The target is a BFN domain-containing protein from Pseudonocardiaceae.

Target sequence: MDAVVRMEFTAVVLIPDEPAPVMLLRETEGLRRWLPIVIGEAEADELIAAHKGVDRPRPGTIELIAAVLEACDHRIERVEVPELRDGIFIAELVLTNDVRVSARPSDAVALGVRAGVTTEVGESVLAVASVDIALGDDLEDSGAETDDHEREIAEFRTLLELADPDDFVADPGEDPDEGPADDSGDDRA

Starting binder: GERVEIERDKEGTYARIYDEDTGEDLMTLREPGTYTAEMDQDNRVIIIRRYNENGKLVMKVIYPLR

Predicted structure:
Amino acid sequence: MDAVVRMEFTAVVLIPDEPAPVMLLRETEGLRRWLPIVIGEAEADELIAAHKGVDRPRPGTIELIAAVLEACDHRIERVEVPELRDGIFIAELVLTNDVRVSARPSDAVALGVRAGVTTEVGESVLAVASVDIALGDDLEDSGAETDDHEREIAEFRTLLELADPDDFVADPGEDPDEGPADDSGDDRA
Amino acid sequence: GERVEIERDKEGTYARIYDEDTGEDLMTLREPGTYTAEMDQDNRVIIIRRYNENGKLVMKVIYPLR
């Protein structure tokens, strides 16, 4: 197994230019690097609910999965994100007796948060996908890559520039656009 | 517990979430623009919004509290 680092879910970022929220994980020790993972809106809601420990009148999907695991006498021991393969983060739940279940990163992390266990992320994933969240700093590509425009846009959009379309709903004090009509095709670097 | 503040230095305005008991920096957002920050105690989140120079919302961070 490659070297891993322990990370924890910290926040959700919403960007109007991106329809999808971003889950932010942060390294618990060491370099304190940030890992952004694009997720769905429903997944973001479940993640926030899991982190807050809020019980709902009816369990959501994550709560239901946790209840099923408990009913079957299984426990989540940890969450792993060992690999980024072809732009897709690979995630697994590791259960008792080393039973492994493939999952979307958001679902695995949400279940892990509910279970009070850590998320272990492969060092190779962080080497490619981590970002510096100290916004406003002059960001250079520390990975020594020269792809340059698109990488800079992705880092910028993931942590620094993305905006929430849902926040454009009808604030009378601002000239909001009711739709997802962001200007902007902001594809610039 | 956690606190959120909007602060300013030579590089501009930024939003910072920190642990008020230990002083530990939990998150700092420094992109250009103006920021608002609120502690929503009913929903147990900190919300930070960033607006560009035209007053358009360009980023929202939802930081849940335990």
């Amino acid at each position: 197994m490659d070297a891993v680092v322990r990370m924890e879910f910290t926040a959700v970022v919403l960007i109007p230019d991106e329809p999808a929220p971003v889950m932010l994980l942060r390294e618990t020790e060491g370099l304190r690097r940030w890992l952004p993972i694009v997720i769905g809106e429903a997944e973001a809601d479940e993640l926030i609910a899991a982190h807050k420990g809020v019980d709902r009148p009816r369990p959501g999907t994550i709560e239901l999965i946790a209840a099923v695991l408990e009913a079957c006498d299984h426990r989540i021991e940890r969450v792993e994100v060992p690999e980024l393969r072809d732009g897709i983060f690979i995630a697994e739940l590791v259960l008792t007796n080393d039973v492994r279940v493939s999952a979307r990163p958001s679902d695995a992390v949400a279940l892990g948060v509910r279970a009070g266990v850590t998320t272990e992320v492969g060092e190779s994933v962080l080497a490619v996908a981590s970002v510096d969240i100290a916004l406003g700093d002059d960001l250079e590509d520390s990975g020594a890559e020269t792809d340059d425009h698109e990488r800079e846009i992705a880092e910028f959009r993931t942590l620094l520039e993305l905006a929430d379309p849902d926040d454009f709903v009808a604030d009378p004090g601002e000239d909001p656009d009711e739709g997802p009509a962001d200007d902007s095709g902001d594809d610039r670097a | 517990g956690e606190r959120v503040e909007i602060e300013r230095d030579k590089e501009g305005t930024y939003a910072r979430i920190y642990d008020e008991d230990t002083g530990e920096d939990l998150m700092t957002l420094r992109e250009p623009g103006t920021y608002t920050a609120e502690m929503d105690q009913d929903n147990r989140v900190i919300i930070i919004r960033r607006y560009n120079e035209n007053g358009k919302l360009v980023m929202k961070v939802i930081y849940p509290l335990r």

All structures and binding effects described here are computed predictions, not measurements.

## Trial 1: R44→D and K56→Y

Predicted binding after R44→D and K56→Y is worse than that of the starting binder, which remains the template, the best design so far. Binder R44 hydrogen-bonds to the backbone of target K52, whereas aspartate, shorter and lacking a side-chain donor, only rests against that residue. Binder K56 touches target F168, but tyrosine finds no stable partner. The binder also shifts, gaining a salt bridge to target E8 and losing contacts with target I133 and H51. Either replacement could be responsible.

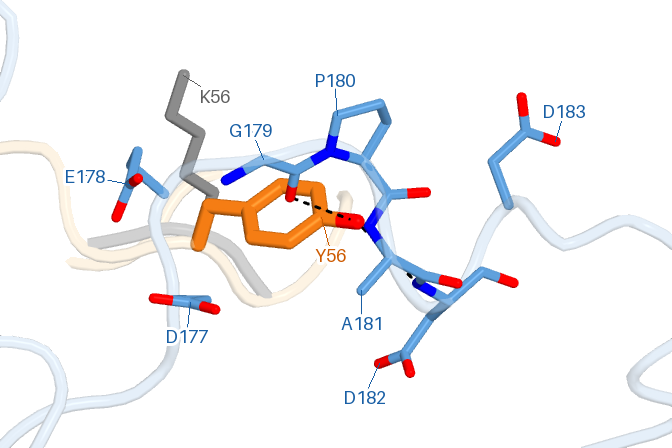
Binder K56→Y near target D177 to D183, with the old binder overlaid on the new pose, the old side chain gray, the new one orange and target residues blue. Throughout, dashed lines are the polar contacts of just the one model drawn; the text counts only contacts that most of the models share.

## Trial 2: M27→W

For M27→W, the prediction is a loss of affinity. Binder M27 lies against target W34 and I133, while tryptophan reaches target A11, L24, W34 and L135. The binder moves, however, and its L29 and R66 leave target I133 and H51. The rigid ring may fit this hydrophobic patch less readily than flexible methionine.

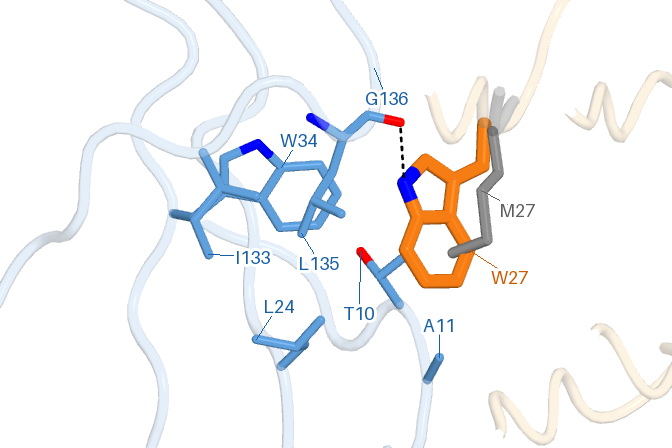
Binder M27→W among target A11, L24, W34, I133 and L135.

## Trial 3: E31→Q

If E31→Q were made, binding would probably improve, and this variant becomes the template. Binder E31 sits in a loop against target L135 and L160; in the adjusted pose, glutamine makes no lasting contact. No new interaction explains the gain, but removing a negative charge from beside two leucines, on an acidic target, may be favorable.

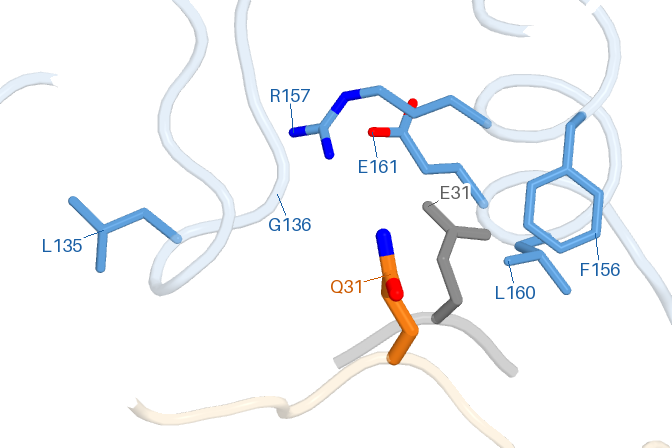
Binder E31→Q near target L135, F156, L160 and E161.

## Trial 4: T28→V

Modelled binding after T28→V is on par with that of the template, which is retained. Binder T28 only grazes target I133 and A134. Valine, similar in shape, also brushes target L135 as the pose shifts. These contacts seem too light for the exchange of a hydroxyl for a methyl to matter.

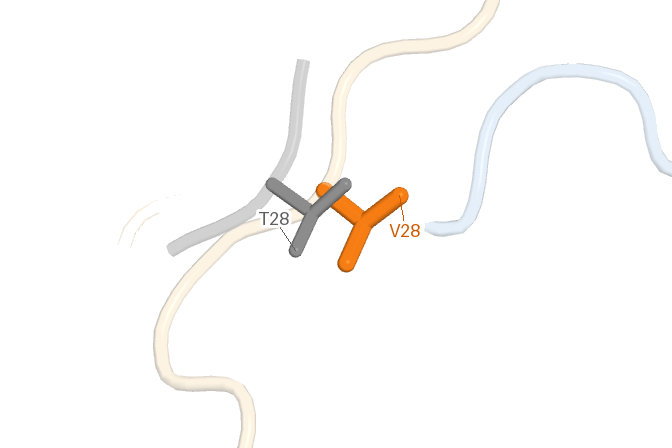
Binder T28→V, with no target residue near enough to be shown.

## Trial 5: D19→E and V45→Q

The predicted outcome of D19→E and V45→Q is a gain of affinity, and both enter the template. Binder position 19 has no persistent target contact with either side chain. Binder V45 hardly reaches target K52, but the longer glutamine lies against it and forms a hydrogen bond, as suits an amide facing a lysine. With the accompanying shift, the backbone of binder P64 bonds to target H51. The contacts point to Q45, although the two replacements are not tested separately.

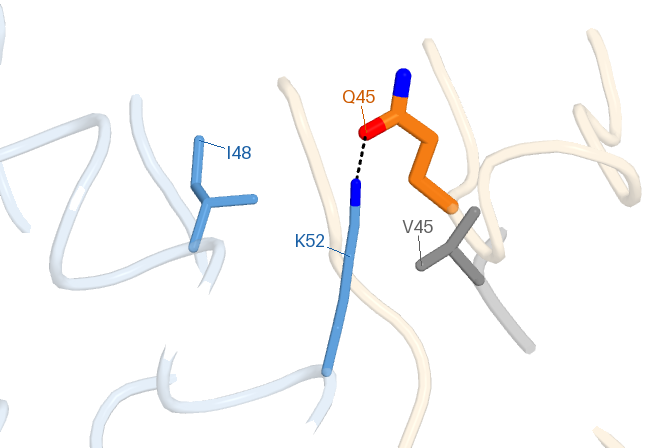
Binder V45→Q beside target I48 and K52.

## Trial 6: R30→Y

R30→Y would probably compromise binding, so the template stands. Binder R30, in a loop, skims target I133 through G136, and tyrosine loses even this light contact as the binder repositions. Such slight contacts explain little, though arginine's positive charge may suit the acidic target.

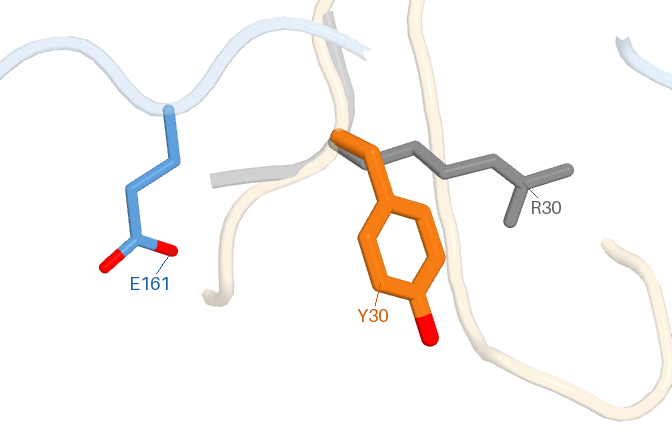
Binder R30→Y near target E161, with the old binder overlaid on the new pose.

## Trial 7: E38→D and R50→I

After E38→D and R50→I, computed binding matches that of the template, and neither is kept. These binder strand positions have no regular contact with the target before or after. A change of pose adds backbone hydrogen bonds from binder T28 and R30 to target A134 and I133, respectively, but these bring no clear predicted benefit.

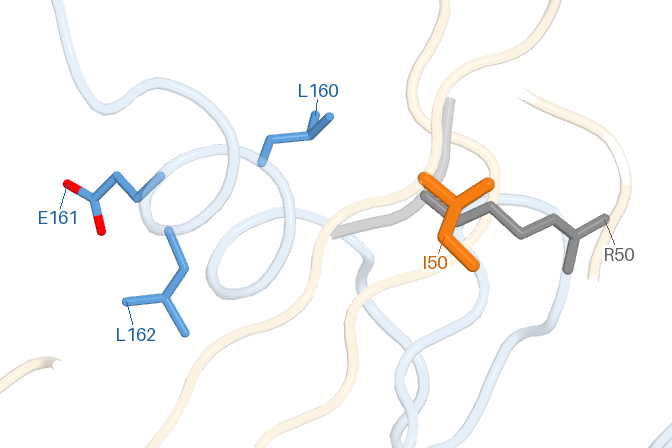
Binder R50→I with target L160, E161 and L162.

## Trial 8: I62→P

The prediction for I62→P is a large loss of affinity, and the variant is set aside. Binder I62 pairs its backbone with that of target V12 and rests its side chain on target I48. With proline, the complex cannot be modelled reliably. Proline lacks an amide hydrogen and fits poorly in strands, so it probably disrupts the pairing as well as removing isoleucine's hydrophobic contact.

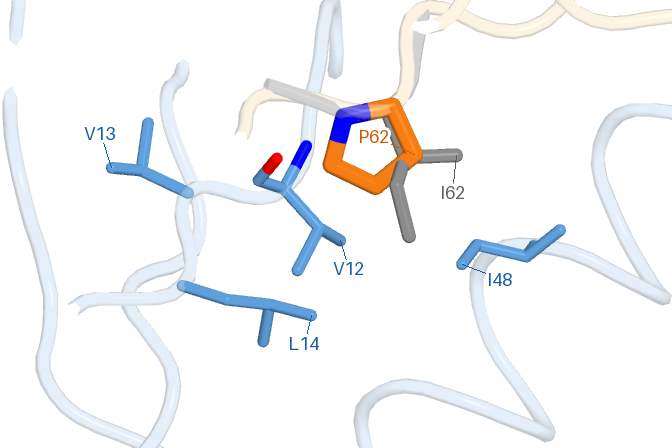
Binder I62→P near target V12, V13, L14 and I48, with the variant overlaid on the earlier design's pose.

## Trial 9: P32→R and Q45→K

If P32→R and Q45→K were made, binding would probably be severely weakened, and both are dropped. Binder position 32 stays clear of the target with either residue. Lysine at binder position 45 loses glutamine's hydrogen bond and packing with target K52, plausibly through charge repulsion. The binder shifts, its N43 and R44 lose their bonds to target K52, and the bond to target H51 passes from binder P64 to L65. Removing the loop proline may also contribute.

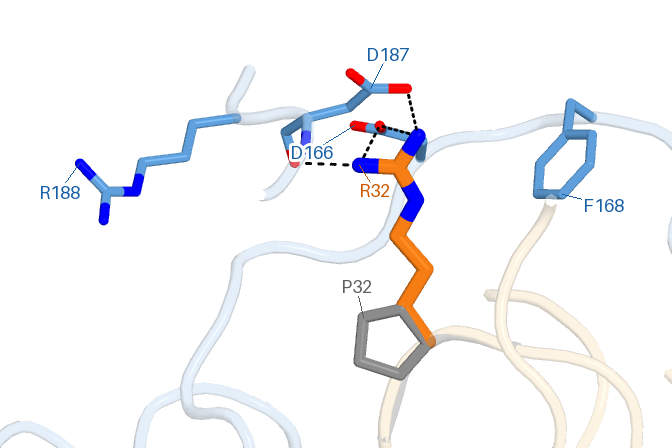
Binder P32→R with target D166, F168, D187 and R188, the old binder overlaid on the new pose.

## Trial 10: E38→D and K56→R

Predicted binding after E38→D and K56→R is level with that of the template, which stays unchanged. Binder position 38 again makes no stable contact. Binder K56 has no fixed partner in this template, while arginine forms a salt bridge with target D17 in a shifted pose. A charge pair involving a binder loop may be too exposed to water to add much.

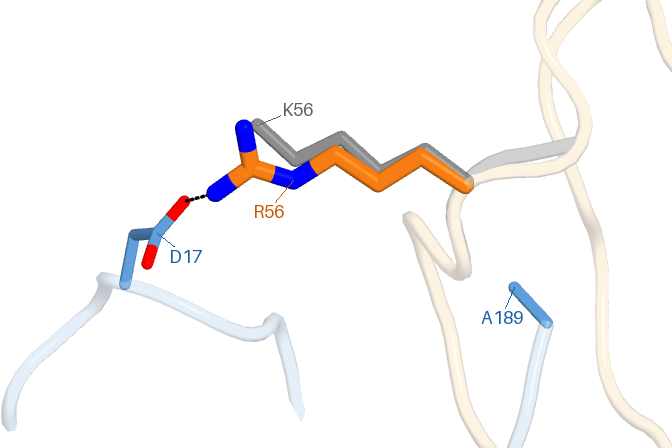
Binder K56→R with target D17 and A189, the old binder overlaid on the new pose.

## Trial 11: P64→H

For P64→H, the predicted outcome is a steep drop in affinity, and proline is retained. Binder P64 nestles against target F9, H51 and K52, with a backbone bond to H51. Histidine keeps contact with target F9 and H51 and hydrogen-bonds to H51 and the backbone of T10, but leaves K52. As the binder moves, its N43 and R44 lose their hydrogen bonds to target K52. The compact proline appears to support a placement that the new bonds cannot make up for.

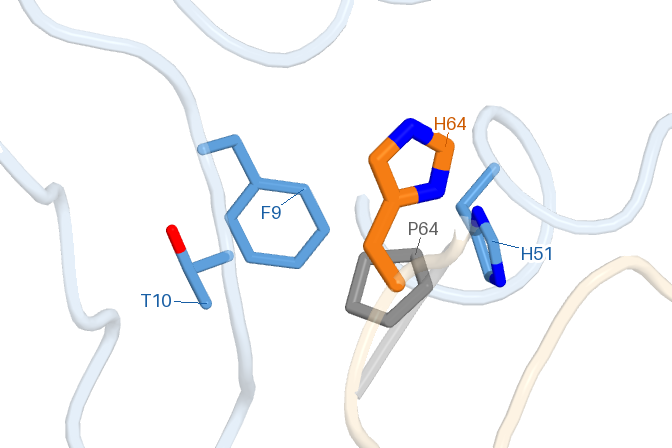
Binder P64→H beside target F9, T10 and H51, with the old binder overlaid on the new pose.

## Trial 12: M27→I and E38→M

Making M27→I and E38→M would probably impair binding, so neither is carried forward. Isoleucine at binder position 27 keeps methionine's contact with target W34 and adds target T10, while position 38 remains unengaged. The pose changes, bringing binder I62 against target L14. These added contacts do not explain the loss. Together with trial 2, it suggests a preference for unbranched, flexible methionine at position 27, although E38→M may share responsibility.

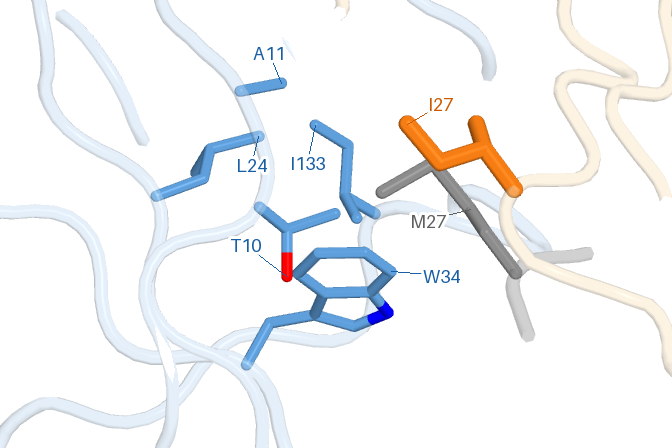
Binder M27→I among target T10, A11, L24, W34 and I133.

## Trial 13: L26→I and R30→Y

With L26→I and R30→Y, modelled binding falls below that of the template, which is kept. Binder position 26 preserves its backbone hydrogen bond to target R26. Tyrosine at binder position 30 again gives up the faint contacts with target I133 through G136, and the pose shifts. Because R30→Y alone is unfavorable in trial 6, it may suffice to explain this result, leaving the effect of L26→I unresolved.

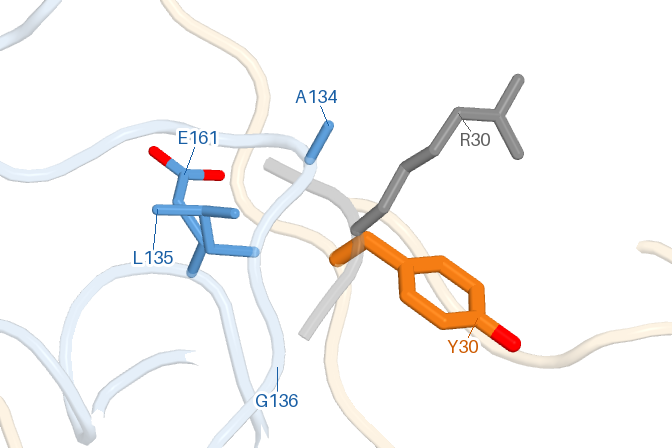
Binder R30→Y near target A134, L135, G136 and E161.

## Trial 14: K56→E and I62→K

A large loss of affinity is predicted for K56→E and I62→K, and the template is unchanged. Binder position 56 has no consistent partner either way. Lysine at binder position 62 keeps the backbone bond to target V12 and lies against target L14 and I48, while binder Q45 loses its hydrogen bond to target K52. Placing a charge among these hydrophobic residues is a likely cost, though the charge reversal at position 56 cannot be excluded.

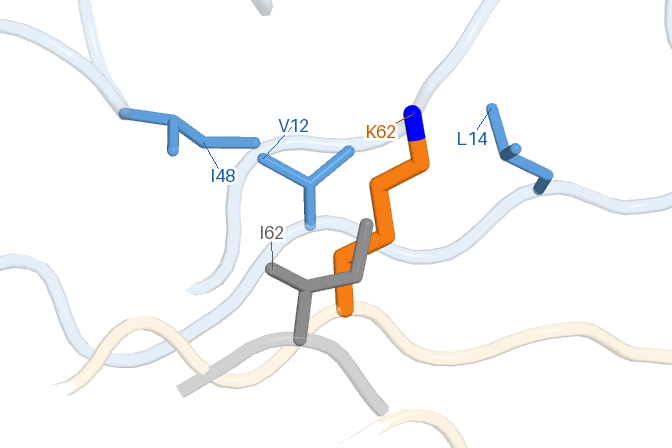
Binder I62→K among target V12, L14 and I48.

## Trial 15: E24→R and L29→N

If E24→R and L29→N were made, binding would probably suffer, and both are discarded. Binder E24 forms a salt bridge with target R32, whereas arginine puts two positive charges close together. At binder position 29, leucine's marginal contact with target I133 gives way to a backbone hydrogen bond between asparagine and target L135. Repulsion plausibly outweighs that bond, but the replacements are not separated.

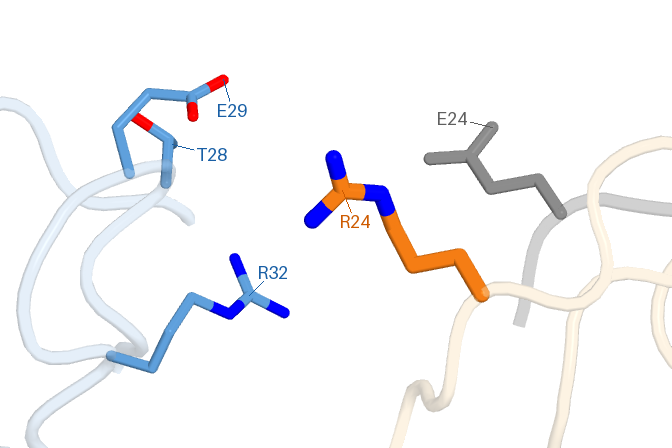
Binder E24→R near target T28, E29 and R32.

## Final design

The best design is the template from trial 5, carrying D19→E, E31→Q and V45→Q. Its predicted binding is far better than that of the starting binder, and its interface is modelled with confidence.

Final binder: GERVEIERDKEGTYARIYEEDTGEDLMTLRQPGTYTAEMDQDNRQIIIRRYNENGKLVMKVIYPLR

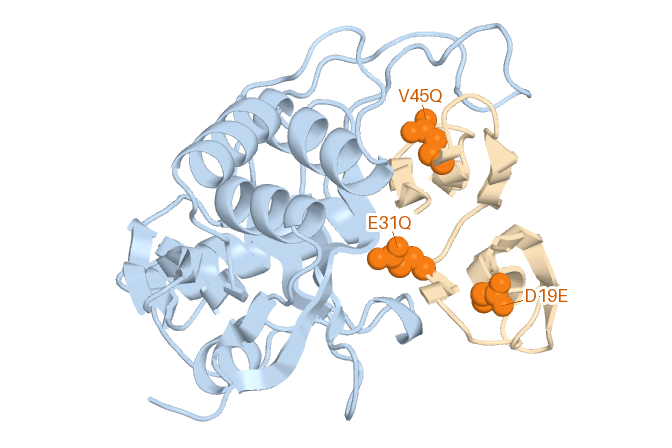
The final complex, with the target pale blue, the binder pale orange and side chains that differ from the start as orange spheres.

The predictions favor a binder strand that pairs with the target's, through backbone bonds from binder K60 and I62 to target L14 and V12. Binder L57, M59 and Y63 add packing against target P16, V13 and T10. Position 62 is best left hydrophobic and strand-compatible, avoiding proline and probably charge, while position 64 favors proline against target F9, H51 and K52.

Around target K52, the models favor hydrogen bonds from binder N43, R44 and Q45, with a neutral amide rather than lysine at position 45. Elsewhere on the binder, they favor an acid at 24 opposite target R32, the backbone bond from 26 to target R26, methionine at 27 against target W34, arginine over tyrosine at 30, and glutamine over glutamate at 31. Added contacts bring no predicted gain when they are peripheral or come at the expense of the bonds to target K52.